# Side-chain replacements in a minibinder against a Bradyrhizobium transposase

The target is a transposase from Bradyrhizobium, or possibly one domain of it.

Target sequence: MPNAIELIVNGYVRLNDRAALDDLRMQRRKLAVDLKARTGFDCRATLQEIEEDIIVIEIGLAQLDGAATT

Starting binder sequence: SRKELNEIKEDVIWALQFIAEETDDPELKKLAEKAVKLAKEFDGSNPDEFIKKFEMLQKEFKATVKEPSPHAENFAAAIRNMIAFVKWMKKLN

The two are predicted to dock like this:
């Protein structure tokens, strides 16, 4: 069963919107930095989810790049 | 195309339903449920009105959802995704 990030990324791939995918990745990286900066707060499960989301986004970016090269 | 709209609409609805089910934030849950209702009602016939409704959801999200989370980021992205798709369909017509 796909999760929300997979469906969102697939939508941007269908729209051929690389800039939206780049922005989504930047926002996830920023969220991870912000959560890592919080001391005394257990956010390890959330950080793992963010890292997994970034992988999904990068797969979407590769799909756009692969469509251009294959 | 109408077929492509249905596919995007179903994907956005699924994503928003997932967010509504999984979030611990009651404000985000309310917004996601509202977005699902609006997306299910949309049949493509009044795209400008739909865009305005989803833009109002963006404003309400910024005003009421204060806790950063992957669910909150996904909600914001899903709303932009649907708005961008409807705008794209308008250009083709």
């Amino acid at each position: 069963m796909p999760n929300a990030i997979e469906l969102i990324v697939n939508g941007y791939v269908r729209l051929n919107d690389r800039a939206a995918l780049d922005d989504l990745r930047m926002q996830r990286r920023k969220l991870a930095v912000d959560l890592k900066a919080r001391t005394g707060f257990d956010c390890r499960a959330t950080l793992q989810e963010i890292e997994e989301d970034i992988i999904v986004i990068e797969i979407g970016l590769a799909q756009l790049d692969g469509a251009a090269t294959t | 195309s109408r077929k492509e709209l249905n596919e995007i609409k179903e994907d956005v609805i699924w994503a928003l339903q997932f967010i509504a089910e999984e979030t611990d934030d009651p404000e985000l849950k309310k917004l996601a449920e509202k977005a699902v209702k609006l997306a299910k009602e949309f049949d493509g016939s009044n795209p400008d009105e739909f865009i305005k409704k989803f833009e109002m959801l963006q404003k309400e999200f910024k005003a009421t959802v204060k806790e950063p989370s992957p669910h909150a980021e996904n909600f914001a992205a899903a709303i932009r995704n649907m708005i961008a798709f409807v705008k794209w369909m308008k250009k083709l017509n």

All structures and binding outcomes here are computational estimates, and none has been measured.

## Candidate 1: N81H

Replacing N81 with histidine in binder helix 4 comes out behind in the prediction, so the starting design remains the reference, the design to beat. N81 donates a hydrogen bond to the backbone of target I8 and rests against G11 and Y12. The histidine variant cannot be placed reliably, but a rigid, polar ring may fit poorly so close to the target helix.

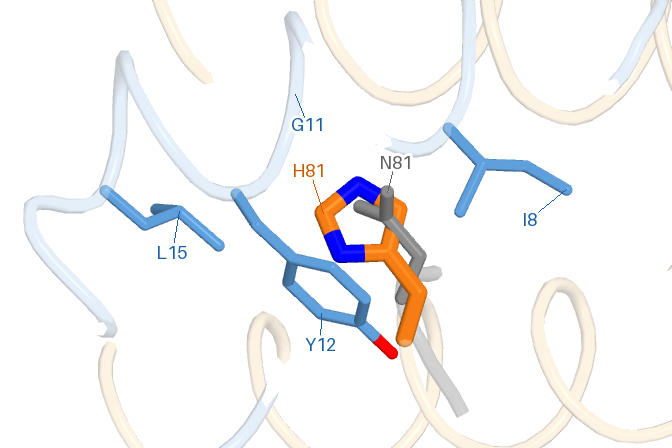
N81H, with the old side chain in gray, the new one in orange, and target I8, G11, Y12 and L15 in blue. Each close-up shows one of several predicted models, with close polar atoms joined by dashes; only those that persist from model to model count as bonds in the text.

## Candidate 2: F18I

With F18I in binder helix 1, the modelled interaction gets much stronger, and this candidate becomes the reference. Phenylalanine contacts target N3, whereas isoleucine reaches A4 as well. Elsewhere, binder A15 gains target I8, and binder A77 gains target L24. The smaller hydrophobic side chain may let both helices settle more closely onto the target.

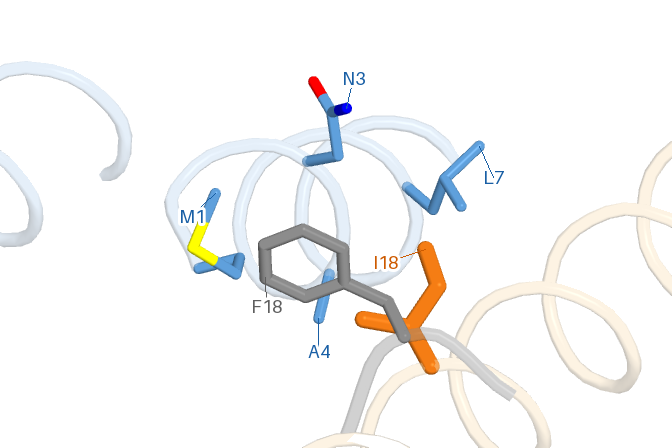
F18I beside target M1, N3, A4 and L7.

## Candidate 3: W88E

W88E, in binder helix 4, is predicted to be tolerated, and the reference is unchanged. Tryptophan lies against target L15, while glutamate only grazes it. The aromatic contact apparently contributes little here.

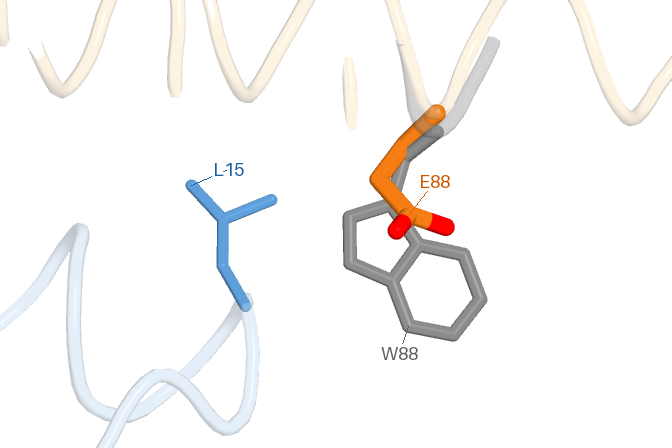
W88E near target L15.

## Candidate 4: N74L

Computed binding goes down sharply with N74L in binder helix 4, and the replacement is dropped. N74 touches target I8 and forms a hydrogen bond with R28. No trustworthy arrangement emerges for the variant, but a leucine side chain cannot make that bond and would probably leave the arginine short of a polar partner.

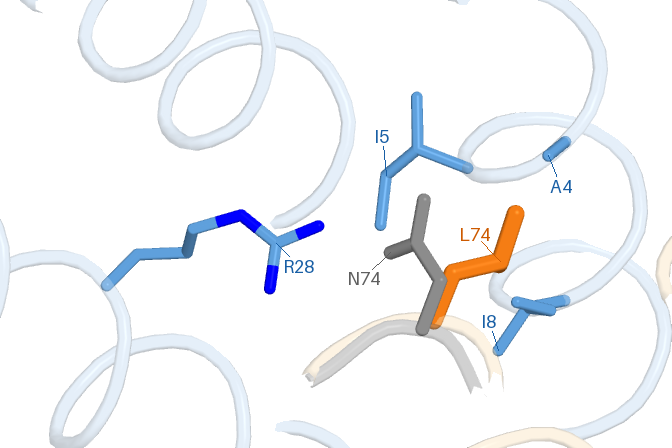
N74L laid onto the reference pose, with target A4, I5, I8 and R28.

## Candidate 5: E73R

The charge reversal E73R in binder helix 4 ranks far lower and is set aside. E73 lies along target Q27 and R28 and forms a salt bridge with the latter. The variant's contacts are uncertain, though exchanging attraction to R28 for repulsion is a plausible cause.

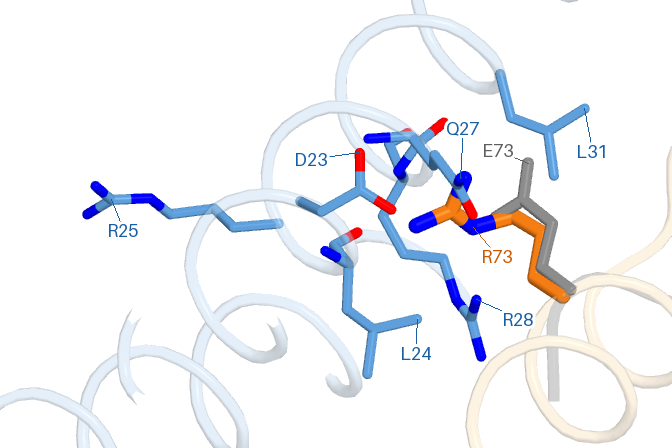
E73R laid onto the reference pose, near target L24, Q27, R28 and L31.

## Candidate 6: N81D

N81D, in binder helix 4, is predicted to be severely damaging, so the reference stands. Aspartate resembles asparagine in shape but cannot donate the hydrogen bond to the backbone of target I8. The variant has no dependable placement. Burying a negative charge against target G11 and Y12 would probably be costly, because charged groups give up water reluctantly.

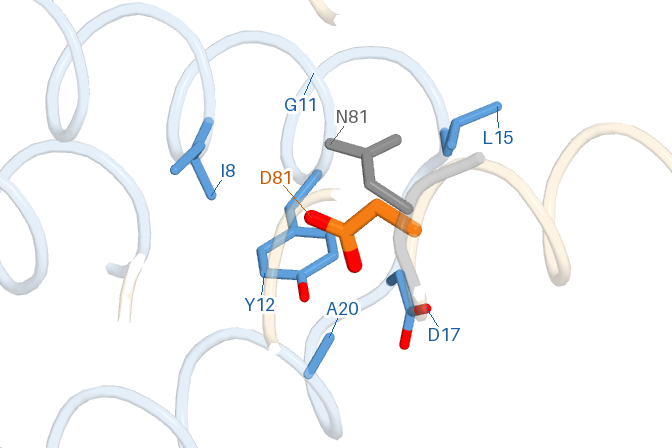
N81D laid onto the reference pose, near target I8, G11, Y12, L15 and D17.

## Candidate 7: E4F

E4F, early in binder helix 1, leaves computed binding about level and is not retained. Glutamate only brushes target R14, whereas phenylalanine rests against it. Aromatic rings can pair well with arginine, but this added contact brings no evident benefit.

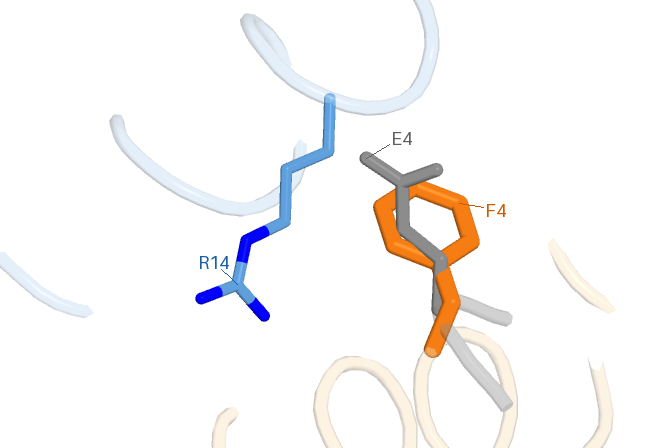
E4F beside target R14.

## Candidate 8: F85V

F85V in binder helix 4 comes out ahead in the prediction and joins F18I in the reference. Phenylalanine makes only marginal contact with target L15, while valine sits against it. A compact aliphatic group seems to fit beside this leucine more easily than a large ring does.

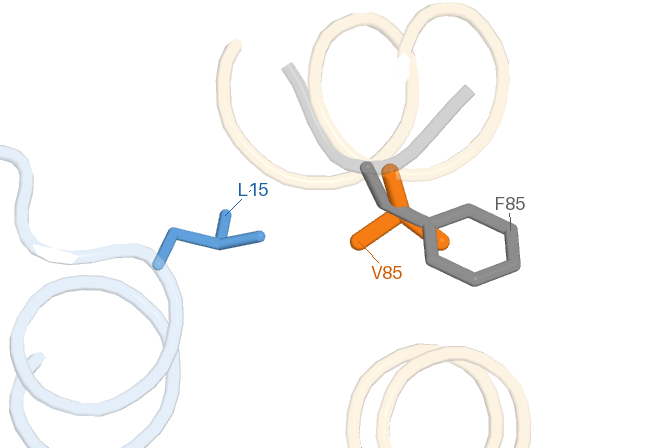
F85V beside target L15.

## Candidate 9: A84G

The prediction hardly moves with A84G in binder helix 4, and alanine stays. Its methyl group skims target L15, and glycine has no lasting contact with the target. Glycine generally destabilizes helices, yet no clear penalty appears here.

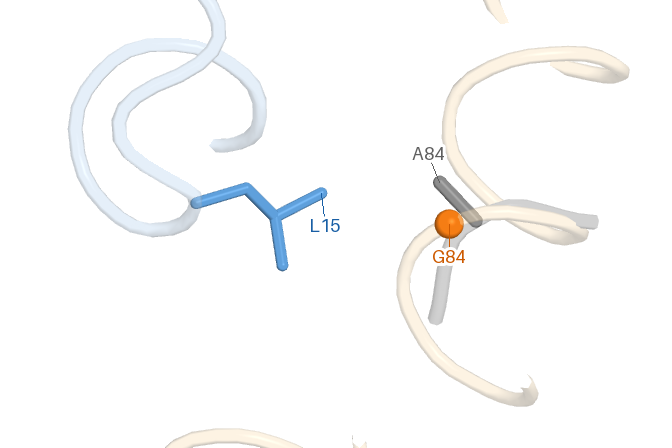
A84G near target L15.

## Candidate 10: P70I

At the start of binder helix 4, P70I ranks about level with the reference and is not adopted. Proline contacts target L31 and E49. Isoleucine keeps E49 and exchanges L31 for I50, while binder A77 gains target I8. One hydrophobic contact may simply substitute for another.

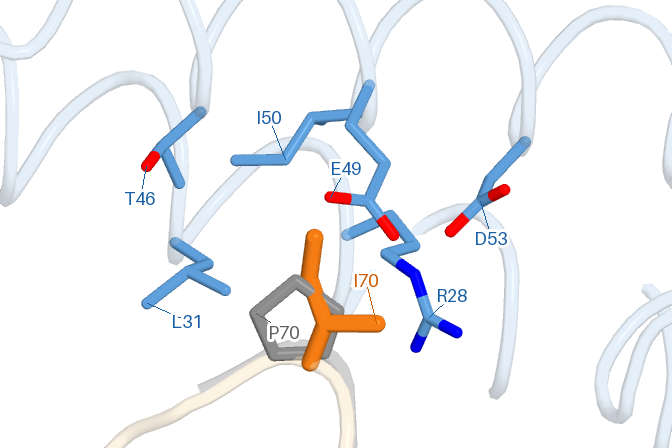
P70I among target L31, T46, E49 and I50.

## Candidate 11: A77T

The modelled interaction gets much weaker with A77T in binder helix 4, so alanine is kept. A77 nestles against target Y12 and L24, with a hydrogen bond from its backbone to Y12. Threonine touches I8 and L24 but loses Y12.

The effects spread: binder I18, P70 and E73 lose target A4, L31 and Q27, respectively, although binder I8, P70 and N74 find new contacts. The branched side chain probably needs more room than this site offers and shifts the interface.

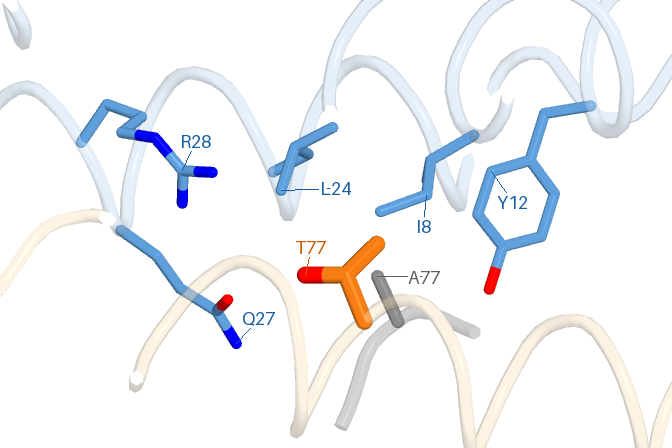
A77T among target I8, Y12, L24, Q27 and R28.

## Candidate 12: D11E

D11E in binder helix 1 is predicted to be neutral and is not carried forward. Both side chains contact target L7, and the longer glutamate adds a hydrogen bond to N10 and a salt bridge with R14. The cost of ordering a flexible side chain and displacing water may cancel these gains.

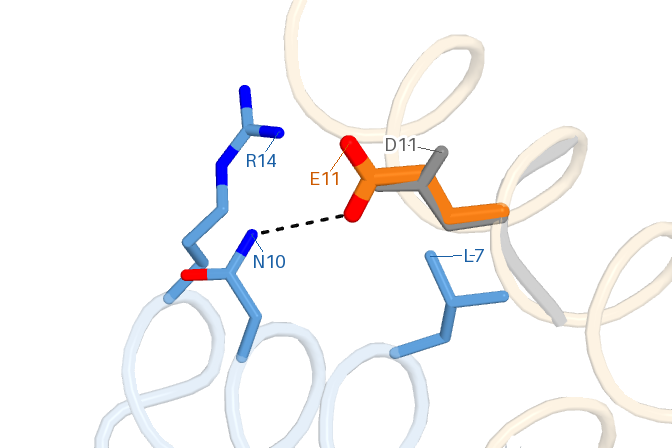
D11E with target L7, N10 and R14.

## Candidate 13: I8V

Computed binding holds steady with I8V in binder helix 1, and the reference stays. The binder's isoleucine meets target R14 and L15, whereas valine meets G11 and R14. Either branched hydrophobic residue appears adequate for this surface.

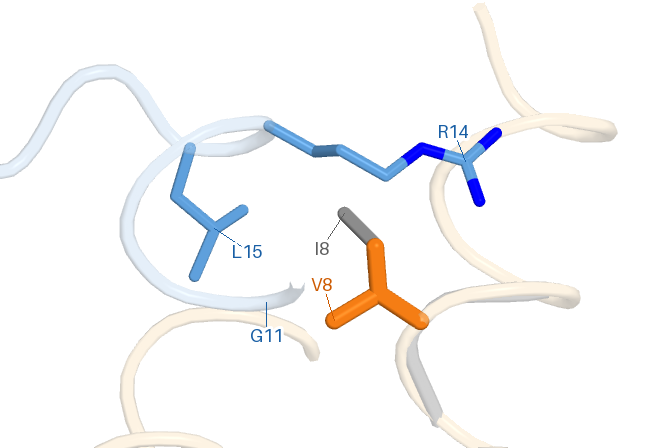
Binder I8V beside target G11, R14 and L15.

## Candidate 14: A15Q

A15Q in binder helix 1 falls far behind in the prediction and is discarded. Alanine tucks its methyl group among target A4, L7 and I8. The variant's position is unresolved, but glutamine is probably too long and too polar for this hydrophobic hollow.

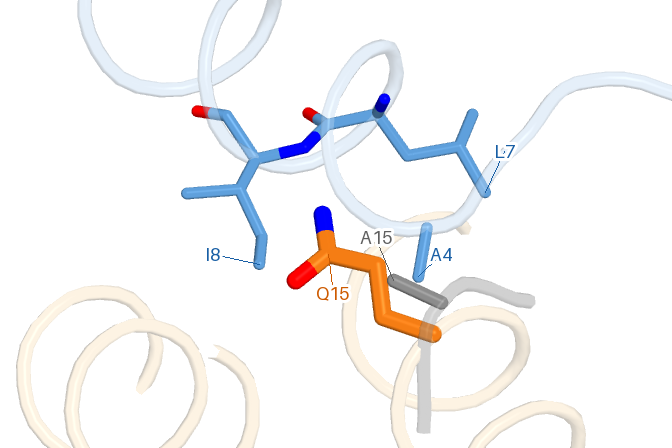
A15Q with target A4, L7 and I8.

## Candidate 15: N74D

N74D in binder helix 4 is predicted to be tolerated, without displacing the reference. Asparagine's hydrogen bond to target R28 becomes a salt bridge, and aspartate touches A4 and I5 as well as I8. Set beside N74L, this suggests that the position needs a polar partner for R28, whether neutral or acidic.

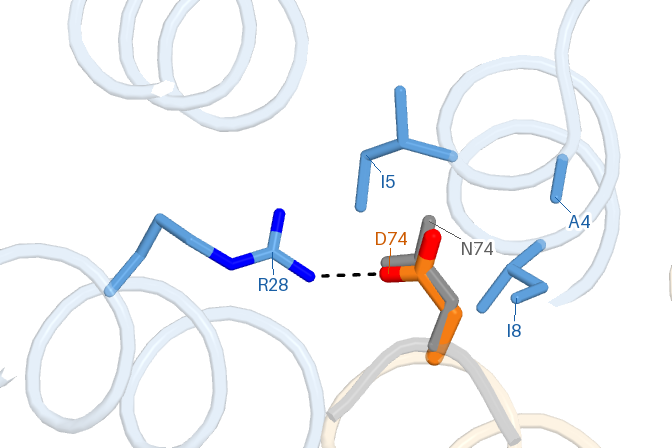
N74D with target A4, I5, I8 and R28.

## Candidate 16: E73Y

With E73Y in binder helix 4, computed binding goes down steeply, and glutamate is retained. Tyrosine preserves contact with target Q27 and L31 but loses R28 and its salt bridge. Binder A77 moves its packing from target Y12 and L24 to I8, and binder R80 loses its salt bridge with target D17. Together with E73R, this points to the pairing with R28 as an important anchor.

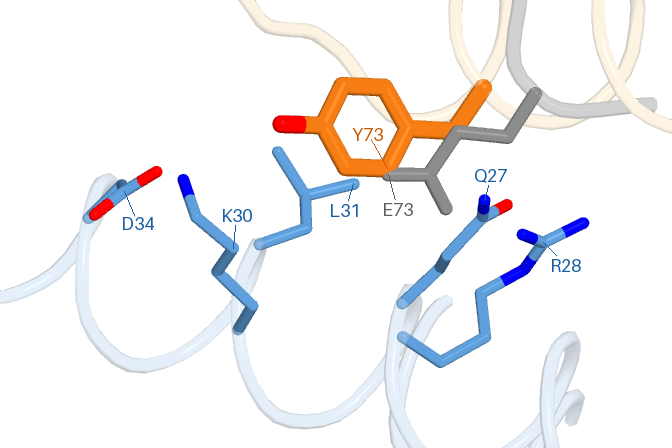
E73Y near target Q27, R28, K30 and L31.

## Candidate 17: W88E

W88E, now made in the reference containing V85, again ranks about level and is left out. Tryptophan and glutamate both make only glancing contact with target L15, consistent with a minor role for this helix 4 position.

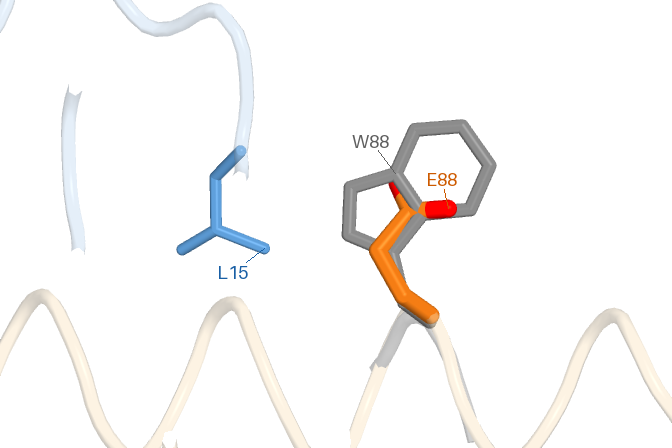
W88E beside target L15.

## Candidate 18: E7D

E7D in binder helix 1 leaves the modelled interaction essentially unchanged, and the reference holds. Both acids form a salt bridge with target R14, whose flexibility probably accommodates the shorter partner.

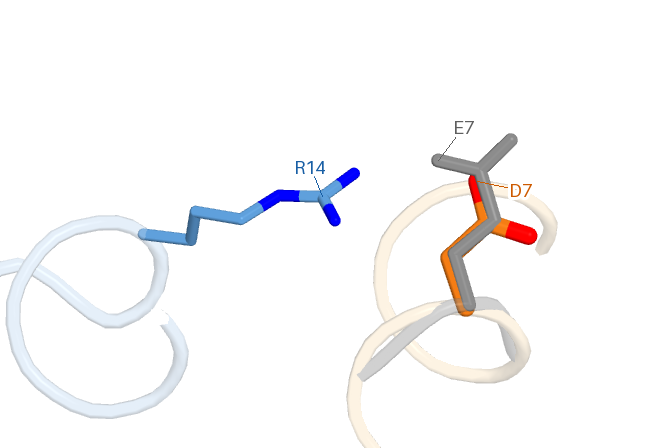
E7D with target R14.

## Candidate 19: N81L

N81L in binder helix 4 is predicted to be advantageous and enters the reference. Asparagine contacts target Y12 and hydrogen-bonds to the backbone of I8. Leucine gives up that bond but covers target I8, G11, Y12 and L15, and its own backbone forms a hydrogen bond with Y12. Binder W88 now meets target L15 as V85 loses it, and binder A77 loses its packing against target Y12 while keeping its hydrogen bond.

A well-fitting nonpolar group seems to repay the lost side-chain bond on this largely hydrophobic patch. Histidine and aspartate presumably disturb the asparagine's interaction without offering that compensation.

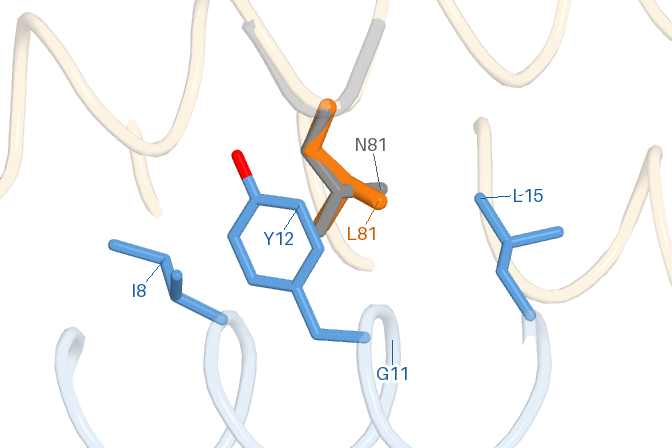
N81L among target I8, G11, Y12 and L15.

## The design with F18I, F85V and N81L

The best design in the series carries F18I, F85V and N81L, and it comes out far ahead of the start in the prediction.

Final binder sequence: SRKELNEIKEDVIWALQIIAEETDDPELKKLAEKAVKLAKEFDGSNPDEFIKKFEMLQKEFKATVKEPSPHAENFAAAIRLMIAVVKWMKKLN

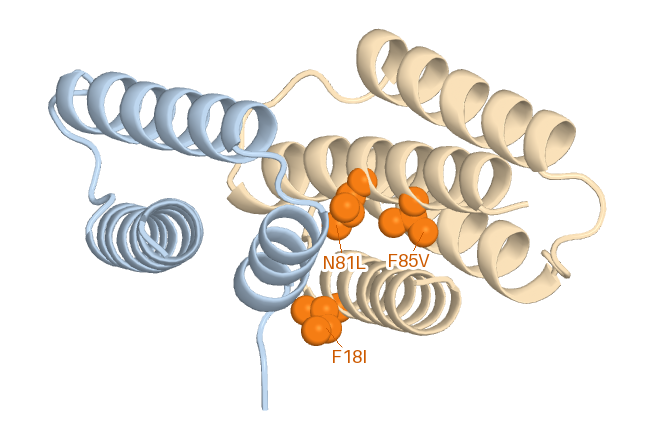
The final complex, with the target in pale blue, the binder in pale orange, and the side chains from F18I, F85V and N81L as orange spheres.

## What this target wants from a binder

The predictions favor compact aliphatic side chains on binder helices 1 and 4: isoleucine at 18 against target N3 and A4, and leucine at 81 over target I8, G11, Y12 and L15. Valine is preferred to phenylalanine at 85, although that comparison is made with N81 present and its target contact is absent from the final design. Alanine suits the close approaches, with binder A15 against target A4, L7 and I8, and binder A77 beside target Y12 and L24.

The most sensitive polar site appears to be target R28, where the predictions favor glutamate at binder position 73 and asparagine or aspartate at 74. Binder R80 adds salt bridges to target D17 and D23, though no replacement tests it. Binder positions 4, 7, 8, 11, 70, 84 and 88 accept the replacements tried with little computed change.

The predictions argue against enlarging binder A15 or A77, removing R28's partners at 73 or 74, and placing histidine or a negative charge at 81.